# Mutations in a nanobody designed against a PqqD family protein

The target was a PqqD family protein from Eubacterium.

Target sequence: MKIKEGFILRKVGGSNVIVPTGNETNEFNGMITTNDTGAFIFEKLQSGMNSDEIVKTITEEFEIDSETATKDVEKFIEKMKDANIFE

Starting nanobody, numbered sequentially like the target: QVQLQESGGGLVQAGGSLKLSCTASGLTVSTSDMGWFRQIARKKREFVASIVRKGGLINYLDSVKGRFIISRDDAKNTLYLQMNSLKPEDTAVYYCAADNDPLGITIWGKMKYWGQGTQVTVSS

Folding the sequences together gives this model.
Amino acid sequence: MKIKEGFILRKVGGSNVIVPTGNETNEFNGMITTNDTGAFIFEKLQSGMNSDEIVKTITEEFEIDSETATKDVEKFIEKMKDANIFE
Amino acid sequence: QVQLQESGGGLVQAGGSLKLSCTASGLTVSTSDMGWFRQIARKKREFVASIVRKGGLINYLDSVKGRFIISRDDAKNTLYLQMNSLKPEDTAVYYCAADNDPLGITIWGKMKYWGQGTQVTVSS
Repeated sequence: MKIKEGFILRKVGGSNVIVPTGNETNEFNGMITTNDTGAFIFEKLQSGMNSDEIVKTITEEFEIDSETATKDVEKFIEKMKDANIFE
Repeated sequence: QVQLQESGGGLVQAGGSLKLSCTASGLTVSTSDMGWFRQIARKKREFVASIVRKGGLINYLDSVKGRFIISRDDAKNTLYLQMNSLKPEDTAVYYCAADNDPLGITIWGKMKYWGQGTQVTVSS
């Protein structure tokens, strides 16, 4: 599952903002805001990692258990599907 | 149980001002992403203004930029929309909306909590 090319992550004033660019610039309703964990997940998805790889990376880099990381990644992916940012 | 209650709507002449309030219960305004939306009769609900929980990032619909000001009062647990230089095309039901997802993820086209709405009518 791959994020569309037209979405970028920006950090603005302590907030993480995923915005459409180019051909994905349409209604403001395409904007997504997220915390640092969500931003991390987005970057890994954009780099081509699958959910299992992302969960593993989270458990190696942070002090959270596999069950919690799995739920966070699954929730993030569900939200991104709702936002129609996957190819 | 989350509740959002809008107030401050009414009838105003073109060029006038109104200030909308949205008081929250069951949800803390300072730790939630908050926004104002409006629905013109028989049209899809449209985004008006947003304020992100941390950092306070603010965005506006282009047609209201410079005329509308979103703000919040953490002590009163209340979101505001100051509407200046009102035009007849601003006539709509205005809704307060909120999302408090634990990951801080907000899809501004798909907010989780909504108020009942308050009517704003701008006459020429």

All structures were generated by computer, and all effects on binding were predicted from those models rather than measured.

## S50Y + W108L

The S50Y + W108L variant was expected to be a much weaker binder than its parent, the starting design. In CDR3, Trp108 had packed against the target's Met31, Ile32 and Thr33 and hydrogen-bonded to Thr33. Leucine kept only the main-chain bond to Met31. In CDR2, Tyr50 reached Met31 and Thr33 better than serine had, but apparently could not replace the large indole ring.

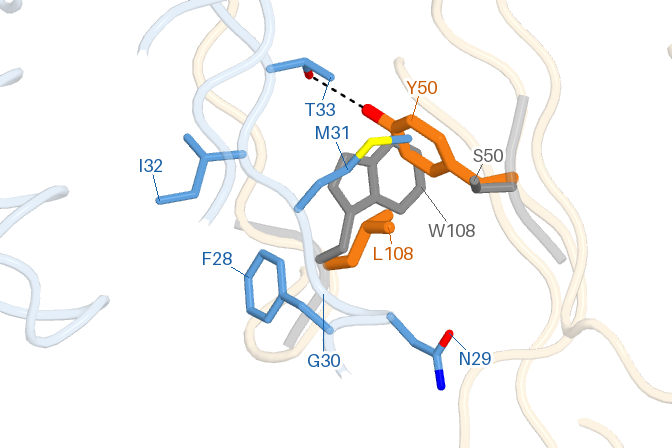
S50Y and W108L near target Met31, Ile32 and Thr33, with old side chains in gray, new ones in orange and target residues in blue. Only one of the repeated predictions is pictured each time, with dashes for its possible hydrogen bonds; the discussion ignores those that don't recur across predictions.

## I105L + I107V

I105L + I107V left predicted binding essentially unchanged and was not retained. In CDR3, Leu105 added target Thr34 and Met80 to the isoleucine's contacts with Phe76 and Lys79. The shorter Val107 traded Lys79 for Ile32 and stayed against Ala83. Both sites appeared to tolerate modest reshaping of a hydrophobic side chain.

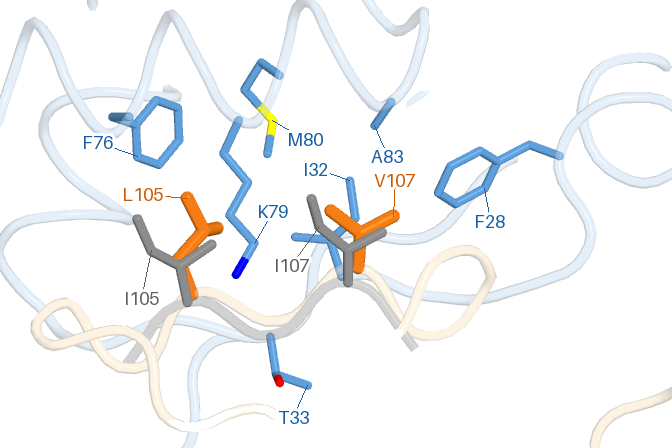
I105L and I107V with target Ile32, Phe76, Lys79, Met80 and Ala83.

## L57M

With L57M, expected binding was similar to the parent's. This CDR2 leucine had rested on target Val12, and the longer methionine also reached Ser15 and Val17. The wider contact brought no evident advantage, and leucine stayed.

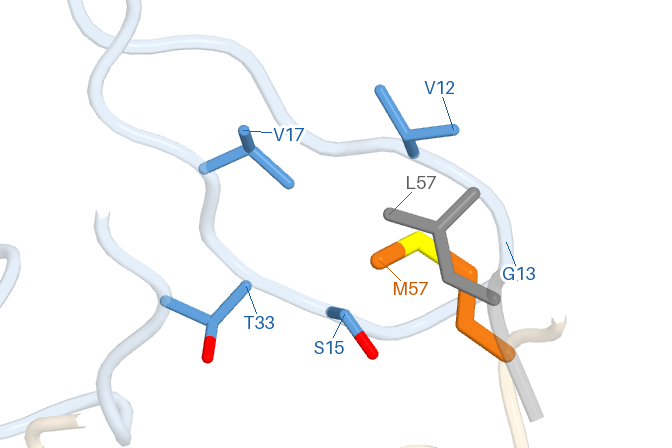
L57M beside target Val12, Ser15 and Val17.

## T106V + W108L

A far weaker binder was expected from T106V + W108L, which could not be placed reliably on the target. The parent's Thr106 and Trp108 had formed main-chain hydrogen bonds with target Thr33 and Met31, respectively. Valine resembles threonine in shape but lacks its hydroxyl. The repeated loss of tryptophan was the likelier cause, although neither mutation was isolated.

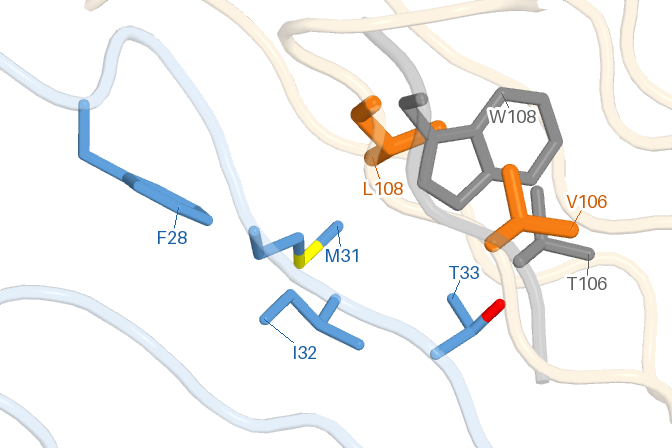
T106V and W108L alongside target Met31, Ile32 and Thr33.

## K54Y

K54Y made no appreciable difference to predicted binding and was set aside. Lys54 in CDR2 had a backbone hydrogen bond with target Ser15, whereas tyrosine made no lasting contact. The nanobody's Leu57 formed a bond to Ser15 instead, possibly compensating.

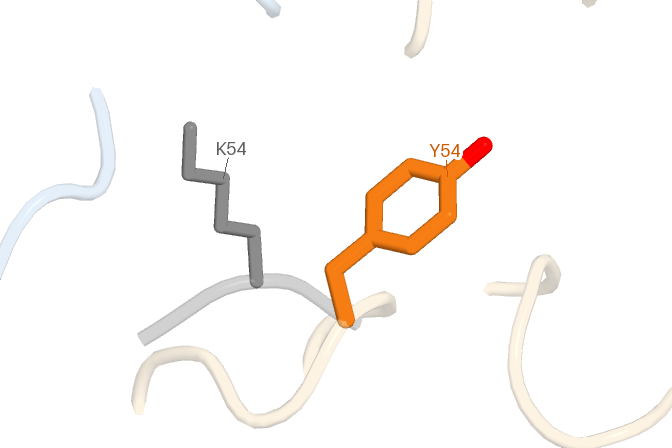
K54Y, with no target residue close enough to be drawn.

## L57F + I107L

L57F + I107L was expected to be a stronger binder and became the parent. Phe57 extended the leucine's contact with target Val12 to Ser15 and Val17. Leu107 kept the isoleucine's packing against Lys79 and Ala83 and added Ile32 and Asp82, spanning a target strand and helix. Better filling of these largely nonpolar surfaces was a plausible explanation. Methionine at 57 had reached the same residues without benefit, however, and the contributions could not be separated.

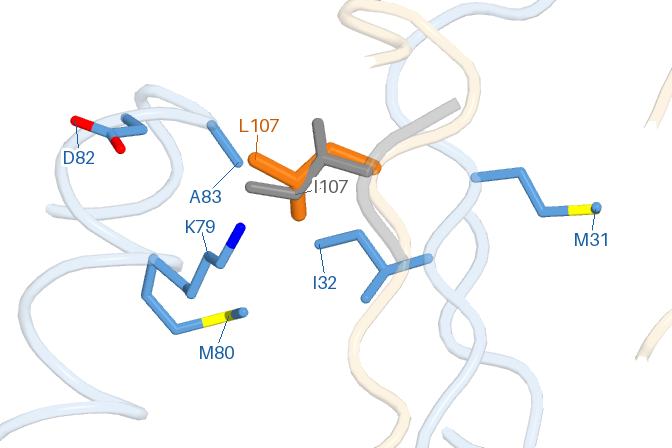
I107L among target Ile32, Lys79, Asp82 and Ala83.

## L103W

Predicted binding held level with L103W, which was not adopted. Leu103 in CDR3 had packed against target Asp72 and Lys75. Tryptophan kept Lys75 and the backbone bond to Asn35 but lost Asp72, while the nanobody's Gly109 gained a main-chain bond to target Asn29. The site evidently had room for a larger hydrophobic group.

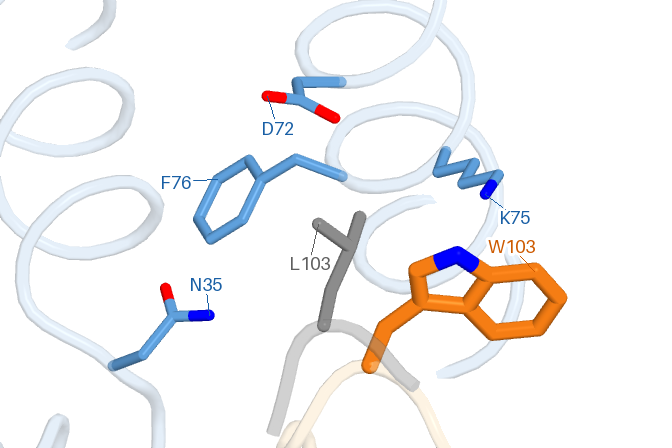
L103W near target Asn35, Asp72 and Lys75.

## N59M + I105V

A stronger binder was expected from N59M + I105V, and both mutations were carried forward. Asn59 in CDR2 had only grazed target Phe28 and Met31 in the parent, whereas methionine packed against both, and the nanobody's framework Phe47 also reached Met31. Val105 preserved the contacts with target Phe76 and Lys79. The contacts pointed to a better hydrophobic match at 59, although N59M was not tested alone.

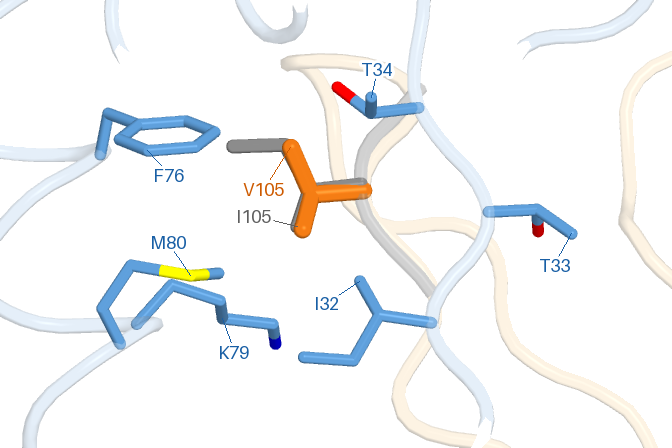
I105V near target Phe76, Lys79 and Met80.

## G104S + T106N

For G104S + T106N, the prediction was a much weaker binder, with no dependable bound arrangement. In the parent's CDR3, Gly104 had lightly touched target Thr33, Thr34 and Asn35, and Thr106 had paired with the Thr33 backbone. Glycine permits unusual backbone angles and threonine favors extended ones, so either mutation might have disturbed the loop's shape.

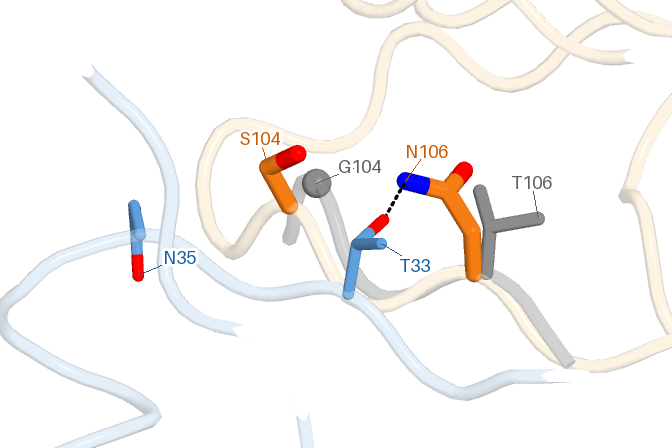
G104S and T106N beside target Thr33 and Asn35.

## D101Y

D101Y was expected to be a stronger binder and replaced the parent. Asp101 in CDR3 had packed against target Lys79 and formed a salt bridge with it. Tyrosine gave up that charge pair but packed against both Lys75 and Lys79, and hydrogen-bonded to Glu78 and the Lys75 backbone. A ring with a hydroxyl probably suited this helix because lysines offer long nonpolar stems amid polar groups. The nanobody's Leu103 also exchanged its contact with target Lys75 for Thr37 and gained backbone bonds to Thr34 and Asn35.

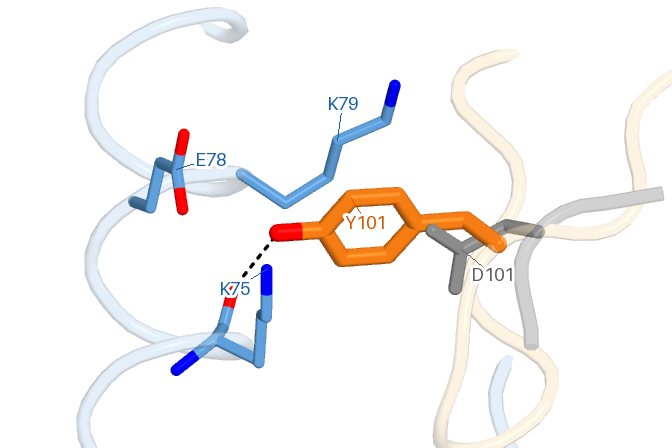
D101Y against target Lys75, Glu78 and Lys79.

## D33I + L107T

D33I + L107T was expected to be a far weaker binder, and its position on the target was uncertain. The nanobody's Asp33, in CDR1, had made only marginal contact with target Thr33. Leu107 had covered target Ile32, Lys79, Asp82 and Ala83. The similarly sized valine had been tolerated at 107, so threonine's polarity was more suspect than its size, though D33I might also have contributed.

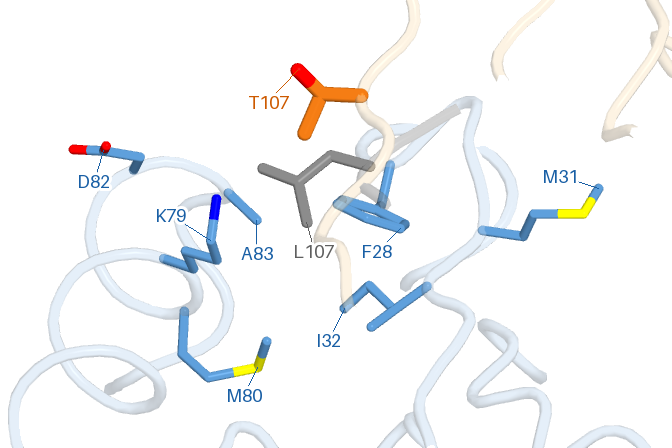
L107T near target Ile32, Lys79, Asp82 and Ala83.

## F57V + W108S

Expected binding fell sharply with F57V + W108S, and no convincing complex emerged. Both mutations removed aromatic rings: Phe57 had lain against target Val12 and Ser15, and Trp108 against Met31 and Ile32. Serine was probably too small to cover that strand region, in keeping with both W108L variants, but the effect of valine remained unknown.

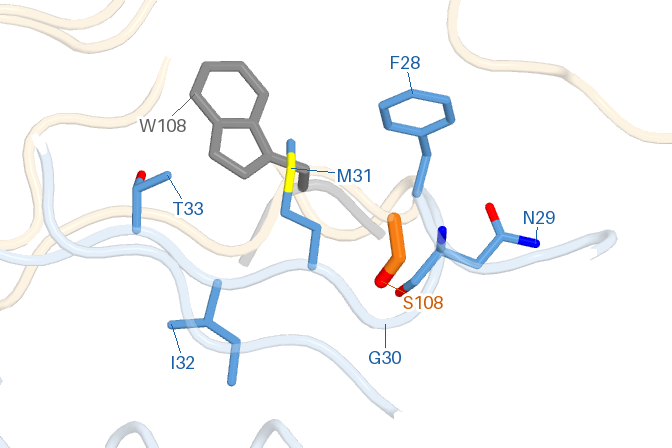
W108S near target Met31, Ile32 and Thr33, with the variant overlaid on the parent's pose.

## D99Y + L103N

The D99Y + L103N variant was likewise expected to be a much weaker binder and lacked a well-defined binding mode. In the parent's CDR3, Asp99 had formed a salt bridge with target Lys79, and Leu103 had packed against Thr37, Asp72 and Phe76. Removing the charge, placing a polar amide beside Phe76, or both could have been responsible.

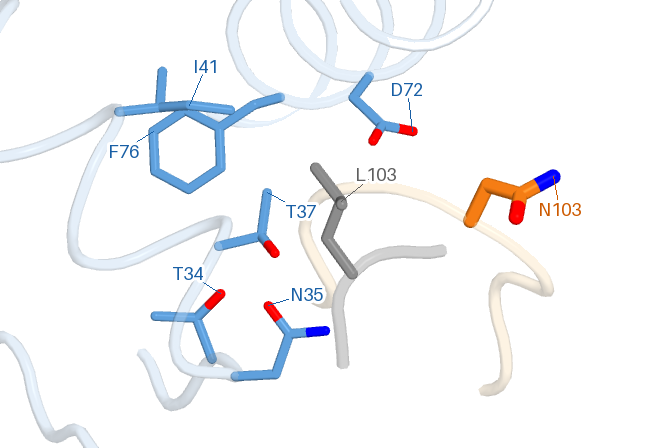
L103N near target Thr37, Asp72 and Phe76, with the variant superposed on the parent's pose.

## Y101M + L107M

Y101M + L107M gave a markedly weaker predicted binder. Met101 touched only target Lys79, losing the tyrosine's packing against Lys75 and its hydrogen bonds. Met107 retained Ile32, Lys79 and Ala83 and exchanged Asp82 for Met80. Given the benefit of D101Y alone, losing tyrosine was the more likely cause.

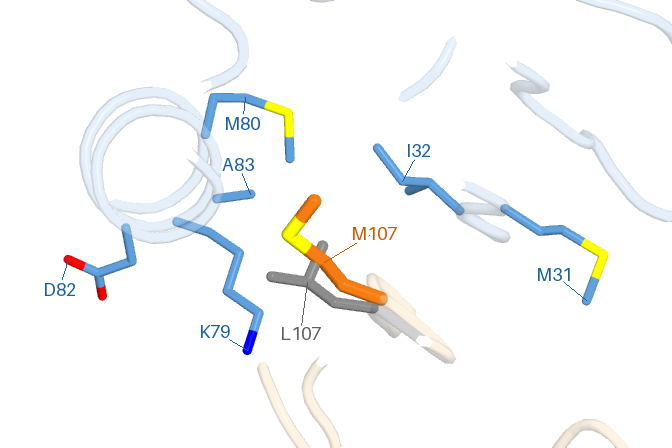
L107M among target Ile32, Lys79, Met80 and Ala83.

## D99W + L103R

A much weaker binder was expected with D99W + L103R, for which no reliable placement was found. Tryptophan removed the acid that had paired with target Lys79, and arginine put a charge where leucine had met target Phe76. Because tryptophan had been tolerated at 103, bulk alone seemed an unlikely problem there.

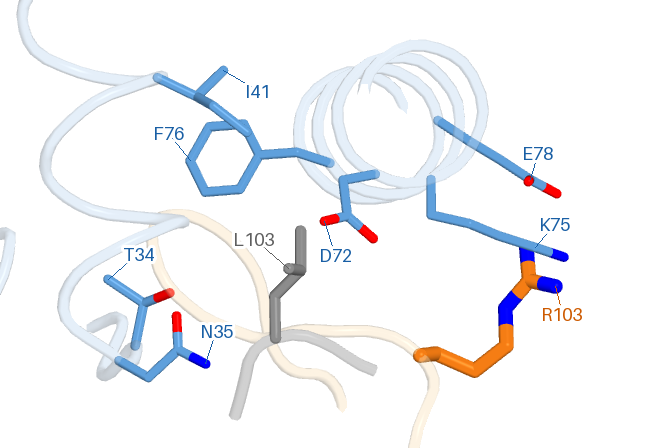
L103R near target Asp72, Lys75 and Phe76, with the variant laid over the parent's pose.

## D33K + L103R

D33K + L103R was also expected to be a far weaker binder, without a settled position on the target. The nanobody's Asp99 was intact here, which strengthened the suspicion that arginine suited the Leu103 site poorly despite nearby target Asp72. Reversing the charge of the nanobody's Asp33, at the edge of the contact with target Thr33, remained another explanation.

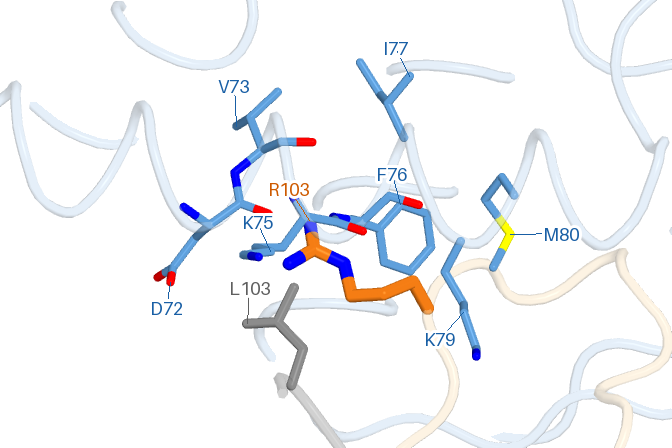
L103R near target Asp72, Phe76 and Lys79, with the variant aligned to the parent's pose.

## L57F + N59M + D101Y + I105V + I107L

The best design carried these five mutations. It had a confidently modelled interface and was expected to be a much stronger binder than the starting nanobody.

Final sequence: QVQLQESGGGLVQAGGSLKLSCTASGLTVSTSDMGWFRQIARKKREFVASIVRKGGFIMYLDSVKGRFIISRDDAKNTLYLQMNSLKPEDTAVYYCAADNYPLGVTLWGKMKYWGQGTQVTVSS

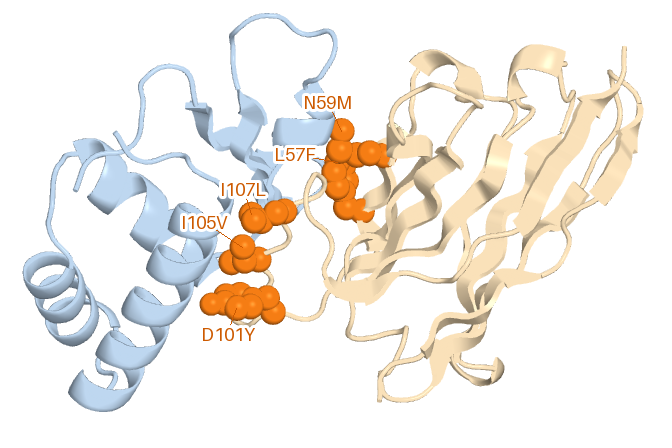
The final complex, with the target in pale blue, the nanobody in pale orange and the mutated side chains as orange spheres.

The predictions favored a CDR3 that paired its backbone with the target's Met31–Asn35 stretch and packed against the neighboring helix. On the nanobody, this meant tryptophan at 108 over target Met31 and Ile32, a hydrophobic residue at 103 near target Phe76, and aliphatic residues at 105 and 107, with valine and leucine in the best combination. The clearest single preference was tyrosine at 101, which combined packing and hydrogen bonding along target Lys75, Glu78 and Lys79, while the nanobody's Asp99 paired with Lys79.

In CDR2, the favored design placed phenylalanine at 57 against target Val12 and methionine at 59 against target Phe28 and Met31. Changes to avoid were smaller residues at 108, polar or charged residues at 103, threonine at 107, loss of Tyr101, and replacement of the nanobody's Asp33, Asp99, Gly104 or Thr106. These cautions all came from paired mutations, so the predictions disfavored the combinations more firmly than any individual change.